# Tuning a nanobody against ZntR_2

A tryptophan sits on a helix of ZntR_2, a protein from Alphaproteobacteria, sharing a surface with leucines and arginines. This mix of oily and charged side chains is the site our nanobody is modelled against.

Target sequence: MTERLDFKQMCARFDVTPRTLRHYEYIELLRPEREGRARFYGPREIARMTLILRGRKFGFSLEEIRQWLELYDADPEGRTQMETWVRLADRQLAELDERRRHLDEAIAELRALRDDVASNLTK

Starting nanobody: QVQLVEYGGGSVQAGGYLRLSCVASGSISSLGAIGWYRQAPGKERELVASIILRSFIDYADSVKGRFTISRDNAKNTVYLQMNSLKPEDTAVYYCAALKSLRDDKVYWGQGTQVTVSS

This is the structural model for those sequences.
Amino acid sequence: MTERLDFKQMCARFDVTPRTLRHYEYIELLRPEREGRARFYGPREIARMTLILRGRKFGFSLEEIRQWLELYDADPEGRTQMETWVRLADRQLAELDERRRHLDEAIAELRALRDDVASNLTK
Amino acid sequence: QVQLVEYGGGSVQAGGYLRLSCVASGSISSLGAIGWYRQAPGKERELVASIILRSFIDYADSVKGRFTISRDNAKNTVYLQMNSLKPEDTAVYYCAALKSLRDDKVYWGQGTQVTVSS
């Protein structure tokens, strides 16, 4: 009854390599259902994979992502989930802002050097 | 235990709209995921849209830009606004929930029929 993806479908759905998908299984971020050598990914594993890829996009470590995947909040309002989210997000935003500042500085320098050299071509 | 009841199914002409709702027996705020699957006749059940850890939204490619998932935590309700409906959207729509991303238990509603005629 429940829809699930096989290994090939999972790689295609999320645009990941077989090596990456096996790695996430090896470190237990994903725990697919096994039937012999075949692996199947149900709604839980699809949700976990979505979160893994979003966390990687934002630059979170795999262990920070594991915190999200293993989070359980007995509070019906989900306050512990919200507090954990904000804390991790604030830390990562500060790091991304610092990286952006450094990248902006590098771009400005390269552009100035490029423009200087280019002006000599027209002389 | 999470009990889910879907509302809002029905028949509509192509290009029309419907809004589905899914009422949960308890709080949806702390759920690992909640969202919608659909099953057309002769096809496998497929994900339509989900809210993961209250914040991350995932849509199937076939519904992006046409469908919107949202929630009202005070009413323990998740909505699916379906716009620009096409005949291929015809299916039974199921609400589904995970209490956490640790556990493998999926809670399903009974489903509501959506029929889109050309």

All structures and binding effects here come from computation rather than measurement. Residues are numbered sequentially along each chain, not by an antibody scheme. Mutations are always in the nanobody, and each mutant is built from the working design, the best so far.

## 1. S27G and F56L

Problem: Is the S27G/F56L mutant predicted to bind worse than the starting design?

Solution: No, they're comparable, so the start remains the working design. In CDR1, glycine gives up serine's hydrogen bond to the backbone of target P76. In CDR2, F56 lies against target L51, R54, W68 and W85, while leucine loses the tryptophans and picks up target T50. New salt bridges elsewhere, to target D73 and D75, may compensate.

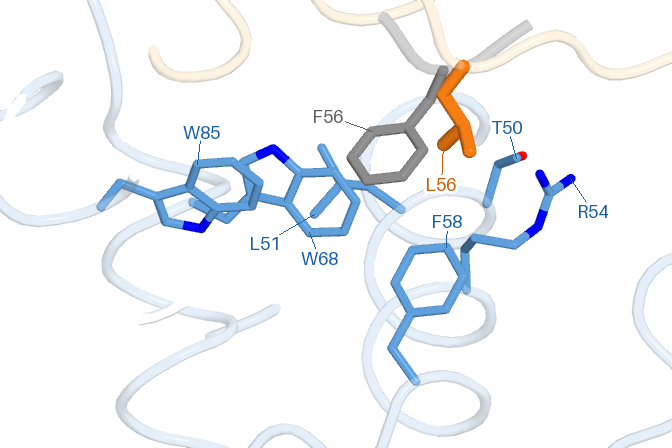
F56L near target L51, W68 and W85, with the old side chain gray, the new one orange and the target's residues blue. Here and below, any dashes link polar atoms that lie close in one sampled model; the discussion ignores those that don't recur across predictions.

## 2. F56I and L101N

Problem: If you tried F56I with L101N, what would you anticipate?

Solution: A steep decline in predicted binding. L101 in CDR3 normally touches target L69 and hydrogen-bonds through its backbone to target R48. Polar asparagine may suit that spot poorly, but the aromatic ring at 56 is gone too, and the mutant cannot be placed reliably.

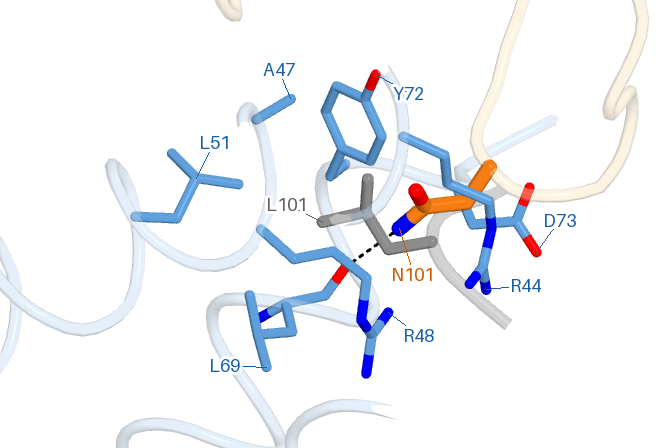
L101N among target R48, L51 and L69.

## 3. L98P and R102V

Problem: Does L98P with R102V strengthen predicted binding?

Solution: No, it gets much weaker. In the working design both residues meet target R44, and R102 also lies along target E70 and Y72. Proline could distort CDR3, and valine lacks arginine's reach, but without a trustworthy pose these remain guesses.

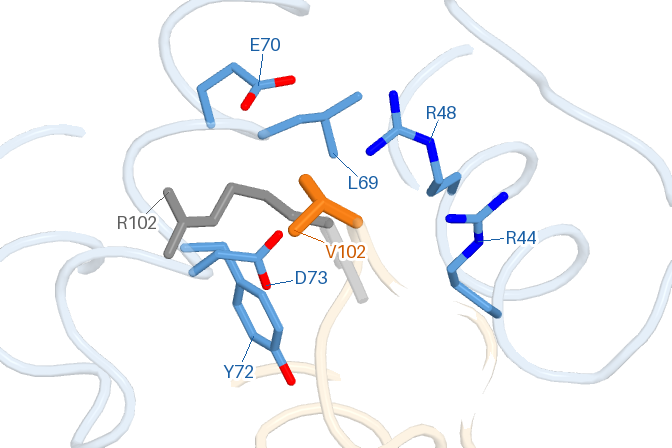
R102V beside target R44, E70 and Y72.

## 4. I52S and D104I

Problem: Do I52S and D104I affect binding?

Solution: They seem to: predicted binding weakens sharply. I52 ordinarily covers target A47 and T50, and D104 rests against target R44. Losing hydrophobic cover at one site or polarity at the other could hurt, but the mutant's placement is too uncertain to say.

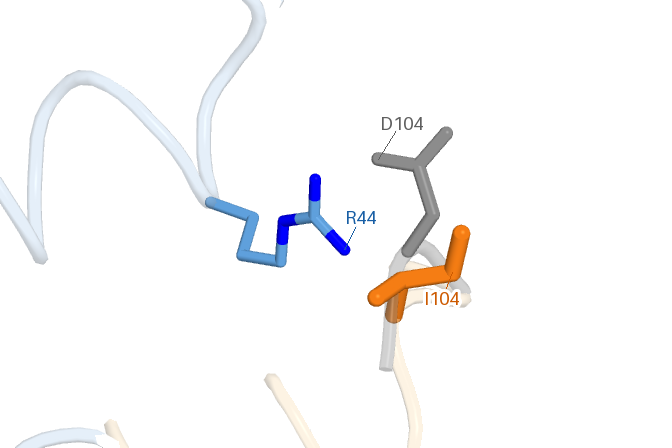
D104I beside target R44, with the mutant laid onto the working design's pose.

## 5. S29Y and I52F

Problem: Would S29Y/I52F be preferred over the working design?

Solution: No, the working design is predicted to bind far better. Bulky rings replace S29, next to target E77, and I52, against target A47 and T50. Crowding is plausible, though no dependable pose emerges to show it.

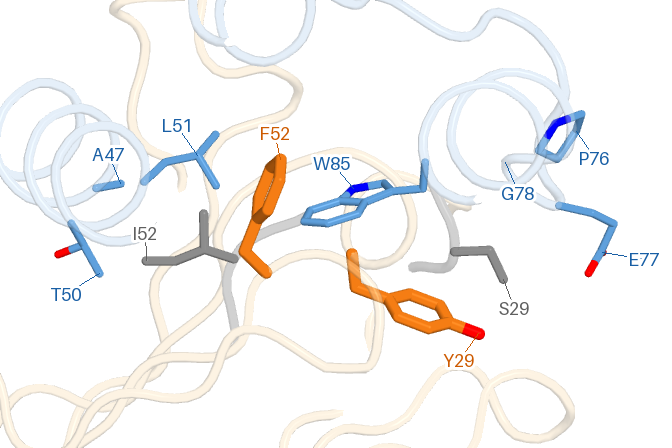
S29Y and I52F near target A47, T50 and E77, overlaid on the working design's pose.

## 6. R102F and D103P

Problem: Where does R102F/D103P land relative to the working design?

Solution: Below it in predicted binding. F102 keeps the backbone hydrogen bond to target R44 but trades target Y72 for L69. Position 103 only grazes the target either way. CDR1 also loses touch with target P76 and E77. Losing a positive charge near target E70, or stiffening the loop, might be responsible.

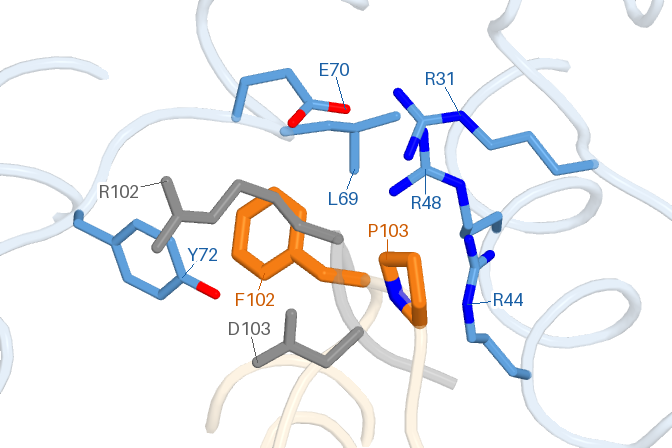
R102F and D103P near target R44, L69, E70 and Y72.

## 7. S27L and D58P

Problem: Is S27L/D58P expected to bind worse than the working design?

Solution: Yes, worse. L27 lets go of target P76. P58 still touches target T50 but cannot form aspartate's salt bridge to target R13. Since mutant 1 tolerates losing the contact at 27, suspicion leans toward the proline, which may also strain the backbone.

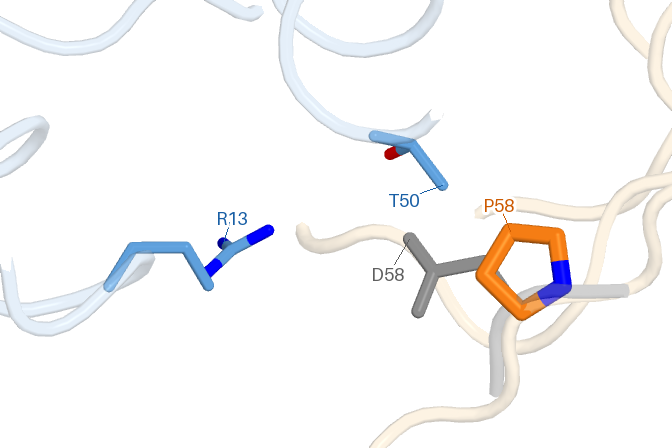
D58P beside target R13 and T50.

## 8. R54G and F56I

Problem: What would you expect from R54G with F56I?

Solution: Essentially no change in predicted binding. The nanobody's R54 had touched target M82 and hydrogen-bonded to the backbone of target E77; glycine does neither. I56 retains only the target's R54. Both original side chains look dispensable, which points toward L101N as the trouble in mutant 2.

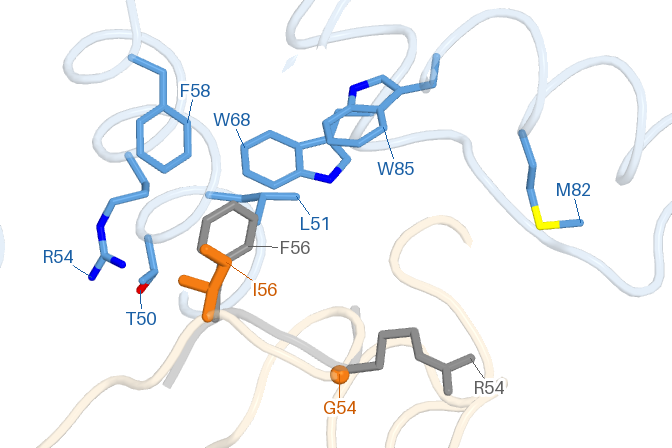
R54G and F56I near target R54, W68, M82 and W85.

## 9. I52V and D58S

Problem: Does I52V with D58S strengthen modelled binding?

Solution: No, it stays about the same. Valine preserves the contacts with target A47 and T50, suggesting that a compact, branched hydrophobe fits here. S58 loses the salt bridge to target R13, so that loss alone probably doesn't explain mutant 7.

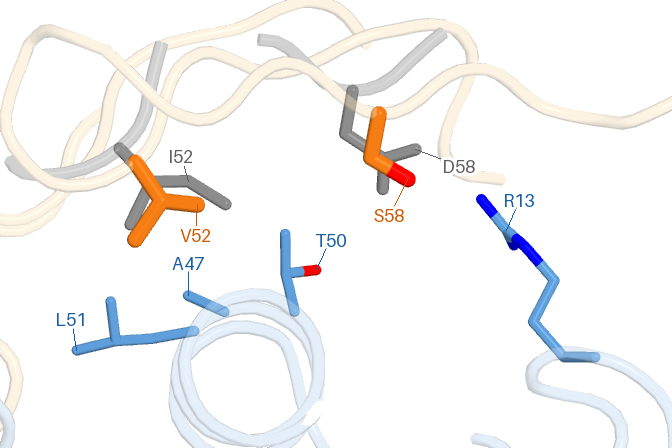
I52V and D58S against target R13, A47 and T50.

## 10. R54G and R102Q

Problem: Does pairing R54G with R102Q affect predicted binding?

Solution: It doesn't appear to. G54 again makes no lasting contact. Q102 leaves target E70 and Y72, but keeps the backbone hydrogen bond to target R44 and adds one to the backbone of target L69. A long polar side chain may be enough here, even uncharged.

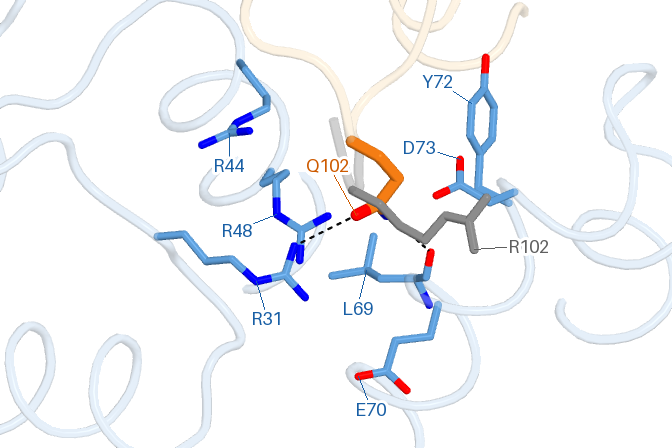
R102Q among target R44, L69, E70 and Y72.

## 11. S29V and L98F

Problem: Would S29V/L98F be preferred for engaging the target?

Solution: No, the working design is computed to bind better. V29 loses target E77, and nearby S27 loses target P76. F98 reaches target P43 as well as R44, but extra contact need not mean a better fit. Either mutation could carry the cost.

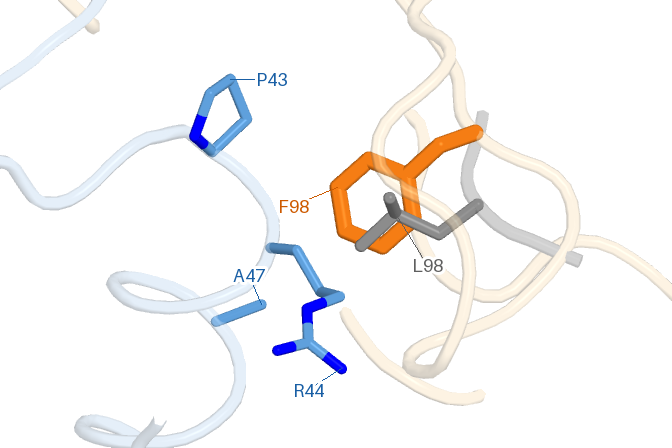
L98F beside target P43, R44 and A47.

## 12. S27D and D104N

Problem: Where does S27D/D104N land against the working design?

Solution: On par in predicted binding. D27 drops away from target P76, while N104 hydrogen-bonds to target R44. Position 104 apparently can do without its negative charge when it stays polar.

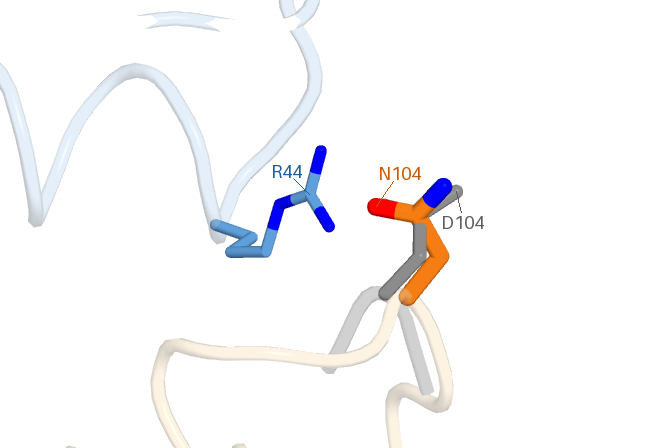
D104N next to target R44.

## 13. S30H and L101N

Problem: Is S30H/L101N predicted to bind worse than the working design?

Solution: Yes, worse, so the starting sequence still stands. H30 loses serine's contacts with target P76 and Q81. N101 touches target L51 instead of L69 and loses the backbone hydrogen bond to target R48. Both mutants carrying L101N decline, suggesting that leucine matters, although neither tests it alone.

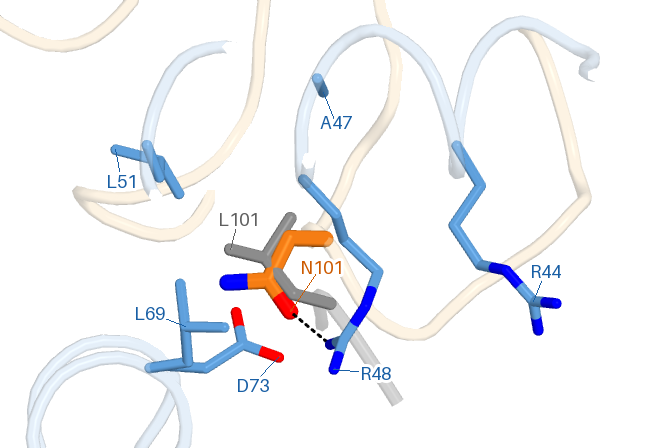
L101N near target R48, L51 and L69.

## 14. F56V and D58Y

Problem: If you tried F56V with D58Y, what would you anticipate?

Solution: An improvement in predicted binding, and this becomes the working design. V56 gives up target W85 but still meets target L51, R54 and W68. Y58 replaces the salt bridge to target R13 with a hydrogen bond, keeps target T50 and reaches target F14. Tyrosine plausibly suits this patch by offering both a polar tip and an aromatic face.

The pose also shifts: framework L47 gains a backbone hydrogen bond to target E3, while S27 and S29 release target P76 and E77. The credit belongs to the pair of mutations.

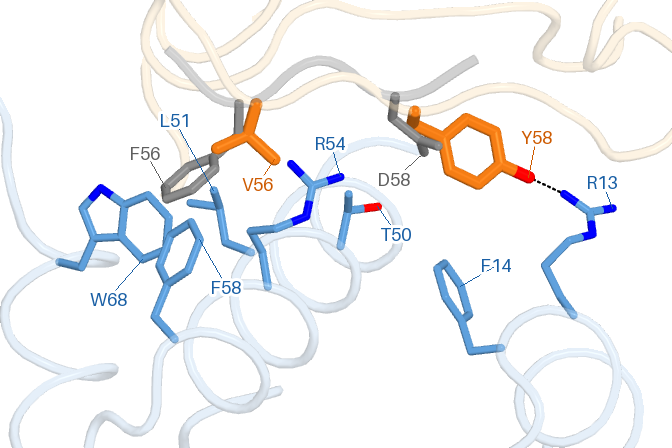
F56V and D58Y among target R13, F14, T50, L51, R54 and W68.

## 15. S27G and R54M

Problem: Does adding S27G and R54M strengthen predicted binding?

Solution: Yes, it does, and both are kept. Neither position holds a steady contact before or after, so direct contacts don't explain the gain. Elsewhere, nanobody S30, Y37 and E44 gain contact with target P76, T2 and E3 respectively, while nanobody I57 loses its backbone hydrogen bond to target R54. The effect may be indirect.

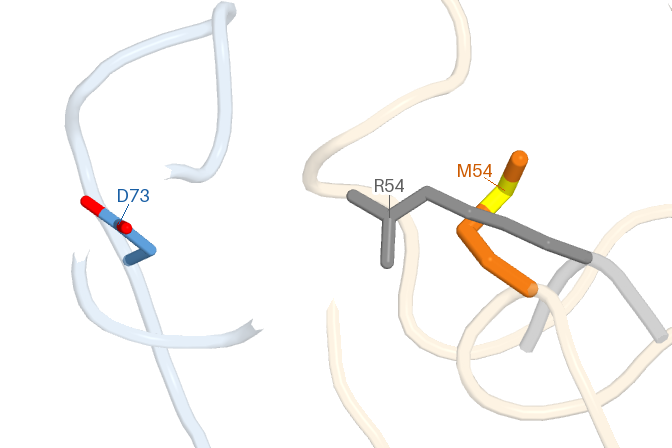
R54M with target D73.

## The resulting design

The best design carries S27G, R54M, F56V and D58Y. It is predicted to bind far better than the start, with a confidently modelled interface.

Final sequence: QVQLVEYGGGSVQAGGYLRLSCVASGGISSLGAIGWYRQAPGKERELVASIILMSVIYYADSVKGRFTISRDNAKNTVYLQMNSLKPEDTAVYYCAALKSLRDDKVYWGQGTQVTVSS

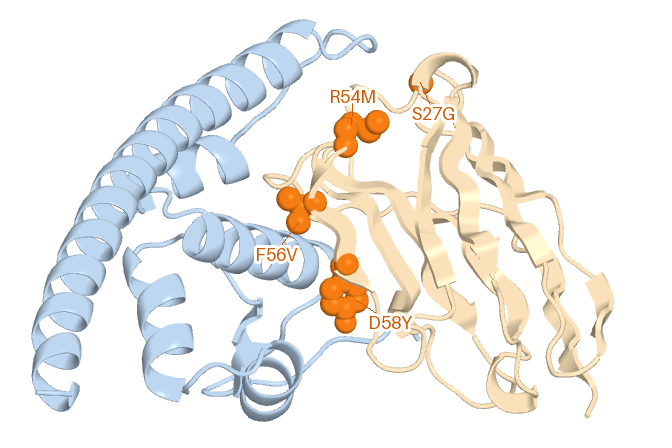
The whole final complex, with the target pale blue, the nanobody pale orange and the side chains changed from the start as orange spheres.

## What this target wants

The predictions favor a hydrophobic CDR2 against the target's helices. Nanobody I52 covers target A47, T50 and L51, and L53 reaches target W68 and W85. Valine is tolerated at 52, and position 56 needs no ring. The favored pairing is V56 with Y58, whose tyrosine engages target R13 and F14.

In CDR3, they favor leucines at 98 and 101, a long polar residue at 102, and aspartate or asparagine at 104, with backbone hydrogen bonds to target R44 and R48. The framework adds contacts with the target's N-terminus. Nanobody positions 27 and 54 appear not to need direct contact.

The changes to be wary of are proline at 58, 98 or 103, serine or phenylalanine at 52, phenylalanine at 98, asparagine at 101, hydrophobes at 102 or 104, and larger replacements for the serines at 29 and 30. Each appears only alongside another mutation, so these cautions are inferences from the predicted behavior of pairs.